# Reshaping a minibinder against a DUF1841 protein

The target was a DUF1841 family protein from Caldithrix abyssi, or possibly one domain of it. Its binding site was a largely helical surface, with hydrophobic side chains bordered by polar residues and loops.

Target sequence: MEYNPLVAPHPEEWLELDEMERNTLVREYHERAGVKLPDQTMHATFHVIVENQLAEGLPDVVEALERLQNEGLDRHEAIHAIGSVLLEHIWKTVHAPDEFTETESYLKALRKLTKKSWLKKMKK

Starting binder, 68 residues in three helices: QDDDDEVIKEFYKLFAKLLRIFNDVMRNGSSDEDIEELKELAKELQKLLKENGTALDLFEKLLRYAFQ

The two are predicted to dock like this:
Amino acid sequence: MEYNPLVAPHPEEWLELDEMERNTLVREYHERAGVKLPDQTMHATFHVIVENQLAEGLPDVVEALERLQNEGLDRHEAIHAIGSVLLEHIWKTVHAPDEFTETESYLKALRKLTKKSWLKKMKK
Amino acid sequence: QDDDDEVIKEFYKLFAKLLRIFNDVMRNGSSDEDIEELKELAKELQKLLKENGTALDLFEKLLRYAFQ
């Protein structure tokens, strides 16, 4: 299979791949697109994690993706917006590991995520 | 320099494991065992950041630039 972030992979085919295969597909996409990134390994890792959440059908993630696209982001931009929320949550967890009790703060942030809030953050 | 490469490898390894457990917790409704494993990985990563400026610099750059 070939990965294109603008077109959802079939969940069954995606989940059948191992993590290394998924990462390779994402890296190959960014190479074909001519995108130069400061950290391609980590960028691909976040694509894979968000695509895994979508393929598993996690309701808050699916709903955030649909909302962002309905507001005018393409699927690739929406994945980036979700990935940035995940990255911020992980950063907080690493800096206060004993305060972690559940994933609910990530899910709450996704429920509040909009095109407007994402674009405002990108302008900084 | 070879030490910096090993630190960067360890950072990516711990970070990838942390993300995998995080997804498991989200999928399975938060077992106590998965939550504790997530906390232990986060503590290992925190220790790596405190002991290695290279890993801390990398993580801070991710926050600013991963999606630009």

Every structure and outcome here came from computational prediction, and none was measured. Each round altered the template, meaning the best design up to that point.

## Round 1: Gln46→Lys and Tyr65→Asp

Following Gln46→Lys and Tyr65→Asp, the binder was predicted to bind more weakly, and both were dropped. On helix 2, Lys46 kept glutamine's contacts with the target's Val94 and Pro97 and added a hydrogen bond to the His95 backbone. On helix 3, Asp65 leaned against target Pro38, which tyrosine had only grazed. These contacts did not explain the decline.

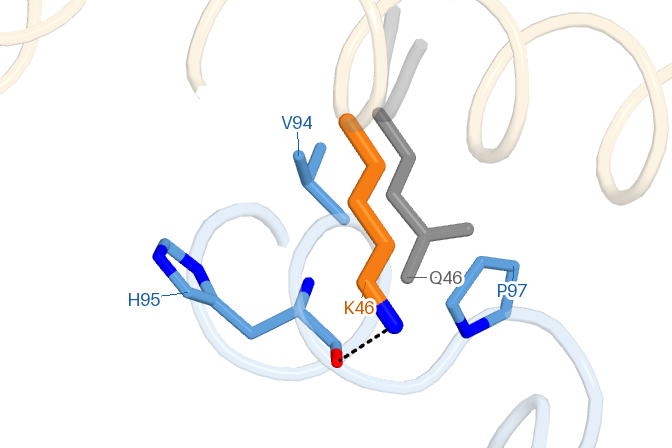
Gln46→Lys near Val94, His95 and Pro97, with the old side chain gray, the new one orange and target residues blue. In every panel, a dashed line is a polar contact in that particular model; some don't hold up in repeat predictions, and the text doesn't count them.

## Round 2: Leu18→Thr

Think of Leu18→Thr as a large downgrade to predicted binding, so leucine stayed. This helix 1 residue had only brushed the target's Ile90 and Val94, and threonine still brushed Ile90. A smaller, polar side chain may have given the binder's own core less support.

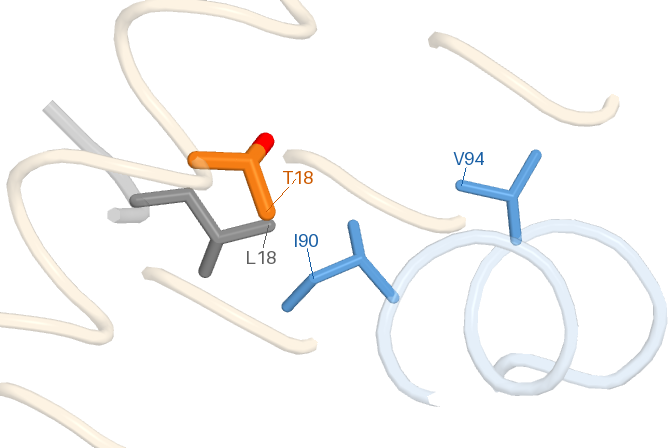
Leu18→Thr beside the target's Ile90 and Val94.

## Round 3: Tyr12→Lys

Tyr12→Lys tightened the binder's modelled hold and entered the template. On helix 1, tyrosine had hydrogen-bonded to the target's Asp39 and rested against it and Met42. Lysine formed a salt bridge with Asp39 instead, probably a better match for that negative charge. The binder's Phe11 and Phe15 also gained contact with target Trp91.

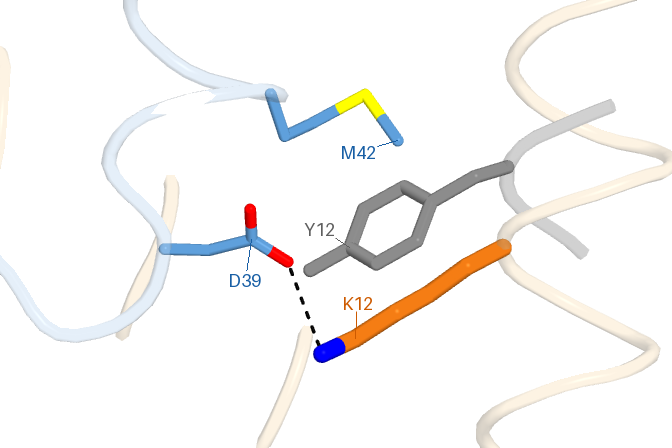
Tyr12→Lys with the target's Asp39 and Met42.

## Round 4: Leu63→Asn and Arg64→Lys

Compared with the template, Leu63→Asn with Arg64→Lys was predicted to reduce affinity sharply, and the pair was discarded. Both original helix 3 residues had touched the target's Leu87, with Leu63 also reaching Met42. Asn63 kept only Leu87, and Lys64 had no stable partner. A polar amide plausibly suited this greasy patch poorly, though neither change was tried alone.

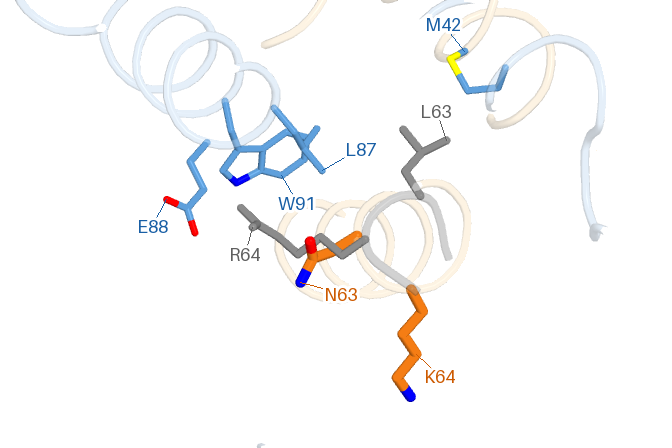
Leu63→Asn and Arg64→Lys near the target's Met42, Leu87, Glu88 and Trp91.

## Round 5: Phe15→Gln

Phe15→Gln badly hurt predicted binding and was rejected. The helix 1 ring had nestled among the target's Met42, Phe46, Ile90, Trp91 and Val94. With glutamine, the binder could not be placed reliably, suggesting that this hydrophobic cluster needed a large nonpolar partner.

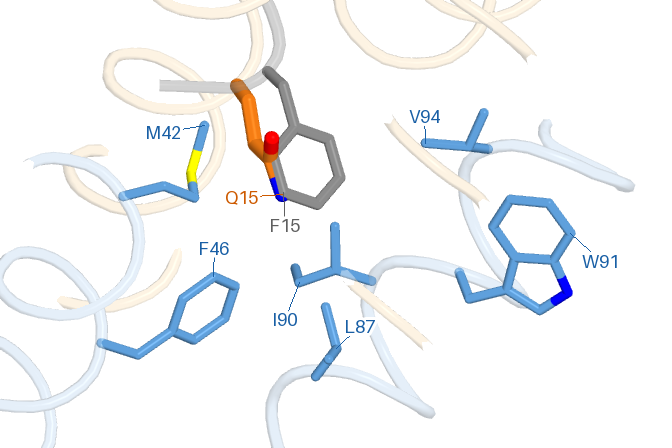
Phe15→Gln among the target's Met42, Phe46, Ile90 and Trp91.

## Round 6: Ile8→Ala and Phe67→Leu

For Ile8→Ala with Phe67→Leu, computed binding was much lower, and the template stood. Binder position 8 had no lasting target contact either way. Phe67, ending helix 3, had filled a pocket lined by the target's His43, Phe46, His80, Gly83, Ser84, Leu87 and Trp118. Leucine merely skimmed its edge, a likely cause, although the alanine could have contributed.

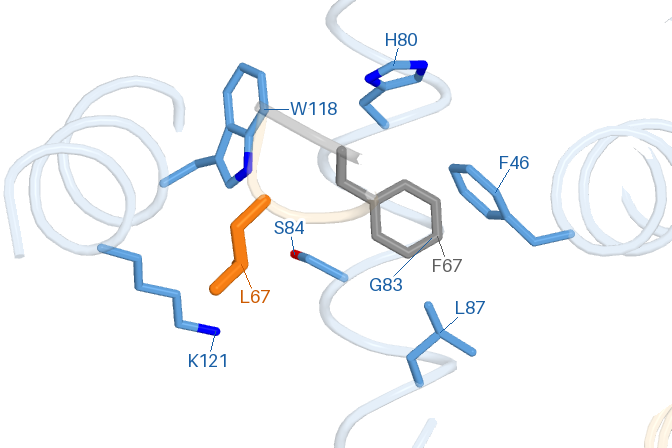
Phe67→Leu near the target's Phe46, His80, Ser84 and Trp118.

## Round 7: Leu18→Gly

Following Leu18→Gly, the binder was expected to bind more weakly, so leucine remained. Glycine gave up leucine's contact with the target's Ile90 and also tends to destabilize helices. Both replacements here removed hydrophobic bulk, though the contacts did not reveal why threonine had suffered the larger drop.

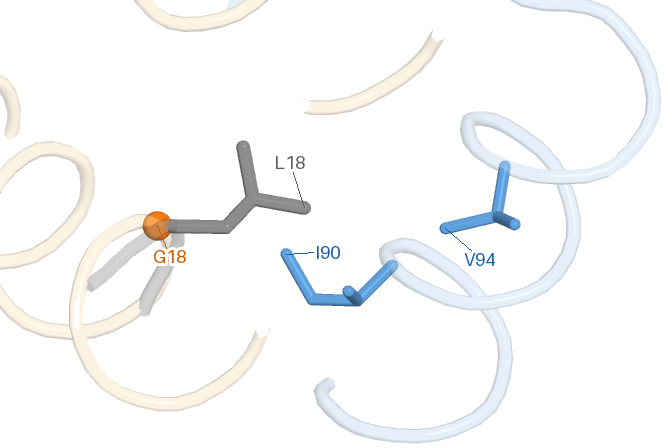
Leu18→Gly beside the target's Ile90 and Val94.

## Round 8: Asn23→Gln

Think of Asn23→Gln as a predicted upgrade, and one that joined the template. Both residues lay against the target's Ile49 from helix 1, but glutamine also hydrogen-bonded to Asn52. Its extra methylene probably gave the amide the necessary reach.

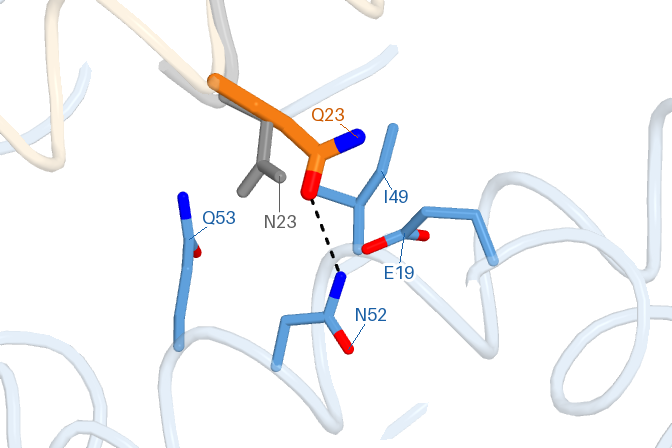
Asn23→Gln near the target's Ile49, Asn52 and Gln53.

## Round 9: Leu62→Ile

Leu62→Ile left the modelled hold neither clearly tighter nor looser, and it was not adopted. Both helix 3 side chains met the target's Pro38, which apparently accepted either hydrophobic shape.

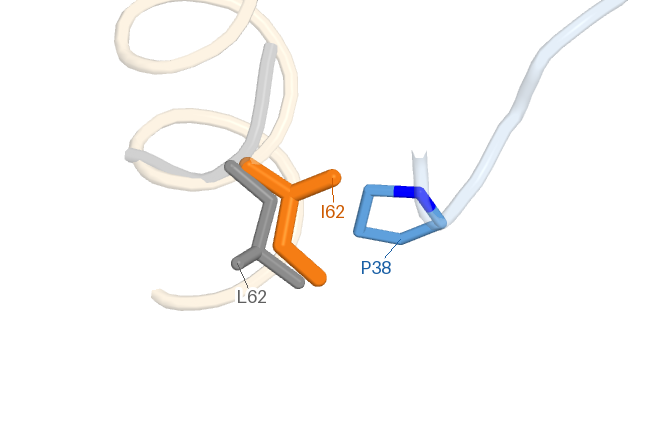
Leu62→Ile against the target's Pro38.

## Round 10: Phe11→Lys

Against the template, Phe11→Lys was predicted to reduce affinity greatly and was set aside. The helix 1 ring had leaned on the target's Trp91, whereas lysine found no consistent partner. The binder's Phe15 lost Trp91 too, hinting that the two rings engaged it together.

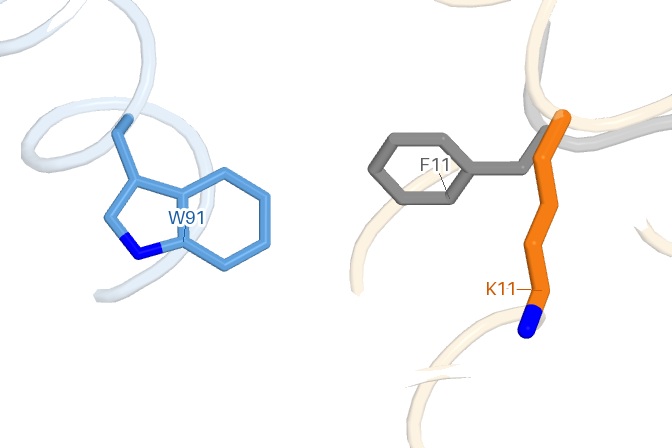
Phe11→Lys beside the target's Trp91.

## Round 11: Phe11→Glu and Gln46→Asn

Phe11→Glu with Gln46→Asn severely hurt computed binding, and neither was kept. Like lysine, Glu11 failed to engage the target's Trp91. Binder Asn46 traded glutamine's Pro97 contact and His95 backbone hydrogen bond for contact and a backbone bond with target Val94. Losing the ring could have been enough, judging by round 10, but asparagine's share remained unknown.

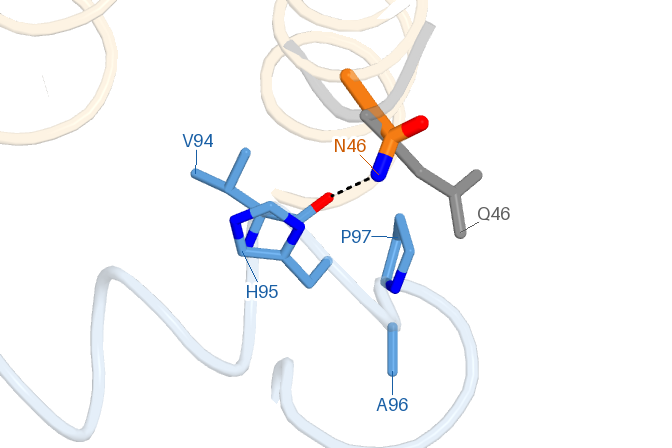
Gln46→Asn near the target's Val94, His95 and Pro97.

## Round 12: Phe67→Tyr

For Phe67→Tyr, predicted binding was lower, so phenylalanine stayed. Tyrosine occupied the same target pocket and hydrogen-bonded to the His43 backbone, but lost the Trp118 contact and a backbone hydrogen bond to His80. The added hydroxyl may have shifted a ring that already fitted snugly.

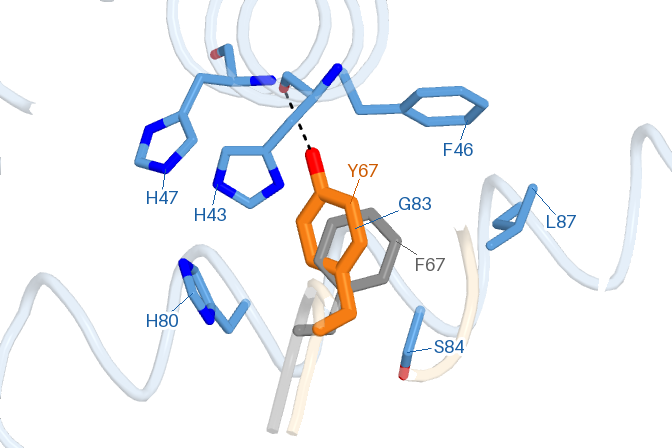
Phe67→Tyr among the target's His43, Phe46, His80 and Leu87.

## Round 13: Leu19→Met and Gln23→Ile

Following Leu19→Met and Gln23→Ile, the binder was predicted to bind far more weakly, and both were abandoned. On helix 1, Leu19 had fitted against the target's Phe46, Ile49 and Ile90, while Gln23 bonded to Asn52. Isoleucine could not supply that hydrogen bond, and methionine changed the hydrophobic shape. No trustworthy binding arrangement emerged, leaving the cause unresolved.

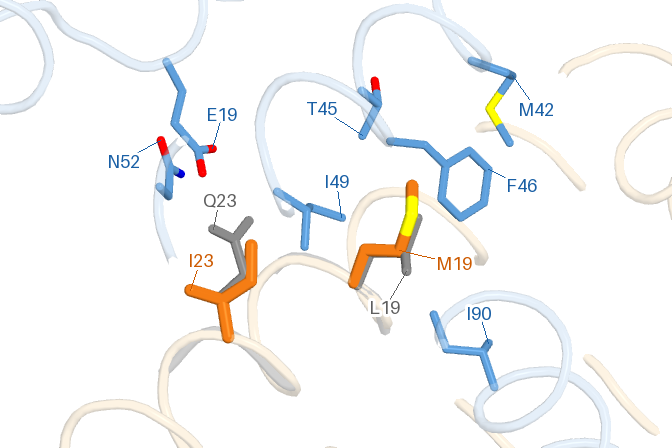
Leu19→Met and Gln23→Ile near the target's Phe46, Ile49, Asn52 and Ile90.

## Round 14: Lys12→Asp and Leu62→Glu

Think of Lys12→Asp with Leu62→Glu as a steep predicted downgrade, which left the template unchanged. Binder Asp12 replaced the salt bridge with a like charge beside the target's Asp39. Binder Glu62 left target Pro38 for Met42, His43 and Leu87, hydrogen-bonding to His43. Both repulsion and a charge among hydrophobic residues could have been costly.

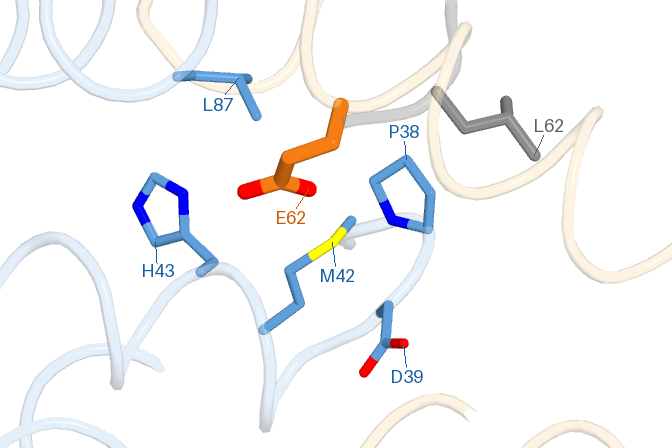
Leu62→Glu near the target's Pro38, Met42, His43 and Leu87.

## Round 15: Phe22→Leu

Phe22→Leu loosened the modelled hold considerably and was turned down. From helix 1, phenylalanine had spanned the target's Leu86, His89, Ile90, Thr103 and Tyr106. Leucine reached only Ile90, so the position seemed to need the ring's breadth as well as its hydrophobicity.

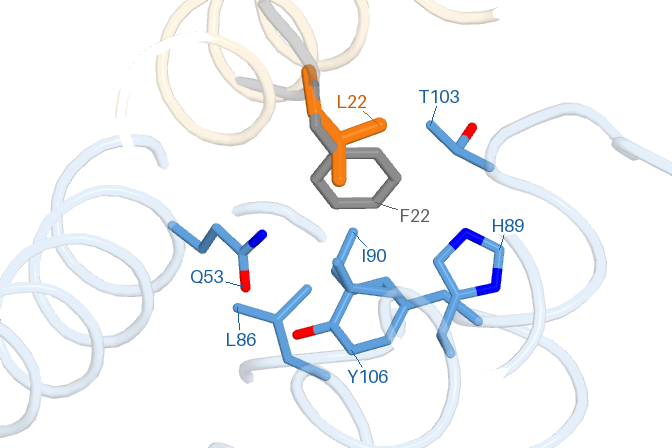
Phe22→Leu among the target's Leu86, His89, Ile90, Thr103 and Tyr106.

## Round 16: Gln23→Asn and Leu48→Val

Relative to the template, Gln23→Asn with Leu48→Val was expected to reduce affinity substantially, and neither advanced. Binder Asn23 lost the target's Asn52, bonding instead to Gln53 and the Ile49 backbone. Position 48, on helix 2, made no persistent target contact with either residue. The drop exceeded round 8's gain, so valine, a poorer helix former, may have added to the cost.

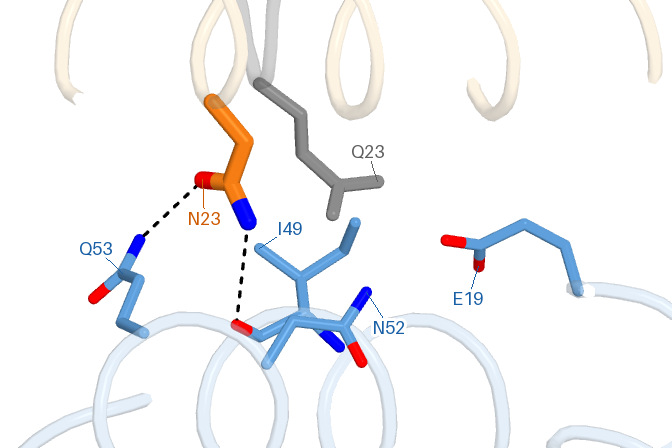
Gln23→Asn near the target's Ile49, Asn52 and Gln53.

## Round 17: Ser30→Asn and Leu38→Phe

Ser30→Asn with Leu38→Phe helped predicted binding, and both entered the template. In the binder's loop, Ser30 had lacked a steady partner, but asparagine touched the target's Glu102 and hydrogen-bonded to Thr103, including its backbone. On helix 2, Leu38 had grazed target Thr93 and Thr101, while the larger ring settled against Ile90, Thr93 and Phe100. Either change, or both, could have brought the gain.

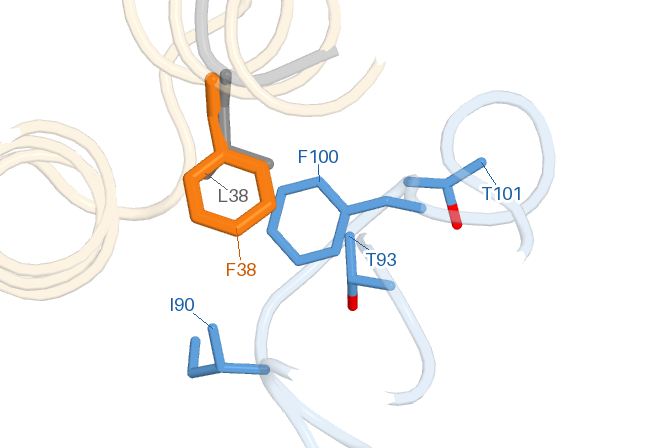
Leu38→Phe with the target's Ile90, Thr93, Phe100 and Thr101.

## Round 18: Glu60→Lys

For Glu60→Lys, computed binding was about steady, so glutamate remained. Both helix 3 residues touched the target's Trp91, and lysine added a salt bridge to Glu88. Competition from water may have left that pairing worth little.

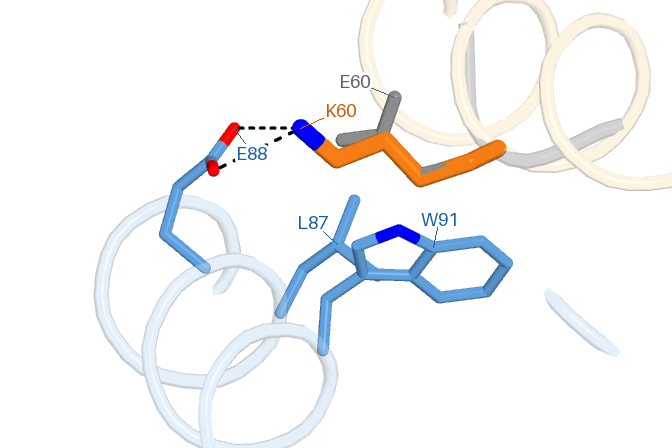
Glu60→Lys near the target's Leu87, Glu88 and Trp91.

## What this target wants from a binder

The best design came from round 17 and carried Tyr12→Lys, Asn23→Gln, Ser30→Asn and Leu38→Phe. It was predicted to bind far better than the starting binder, with a confidently modelled interface.

Final sequence: QDDDDEVIKEFKKLFAKLLRIFQDVMRNGNSDEDIEEFKELAKELQKLLKENGTALDLFEKLLRYAFQ

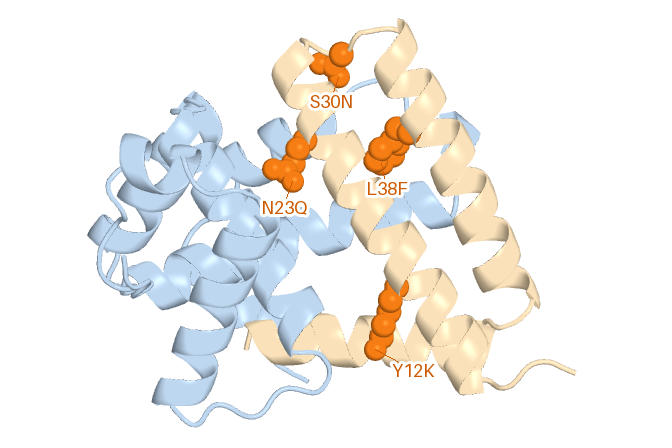
The final complex, with the target pale blue, the binder pale orange and side chains differing from the start as orange spheres.

The predictions favored phenylalanine at binder positions 11, 15, 22 and 67, facing the target's Trp91, its Met42/Phe46/Ile90 cluster, its Leu86/Tyr106 patch and its His80/Leu87 pocket, respectively. Leucine was preferred at binder position 18 and, on the evidence of paired changes, at 19 and 63. Position 62 accepted leucine or isoleucine.

Around that hydrophobic center, the models favored binder Lys12 opposite target Asp39 and binder Gln23 reaching target Asn52. Binder Asn30 and Phe38 were favored as a pair, beside the target's Phe100 to Thr103 stretch.

The predictions argued against shrinking the aromatic anchors, making hydrophobic positions polar or charged, and placing an acid beside target Asp39. An added hydrogen bond or salt bridge did not guarantee better predicted binding, especially when existing hydrophobic contacts were lost.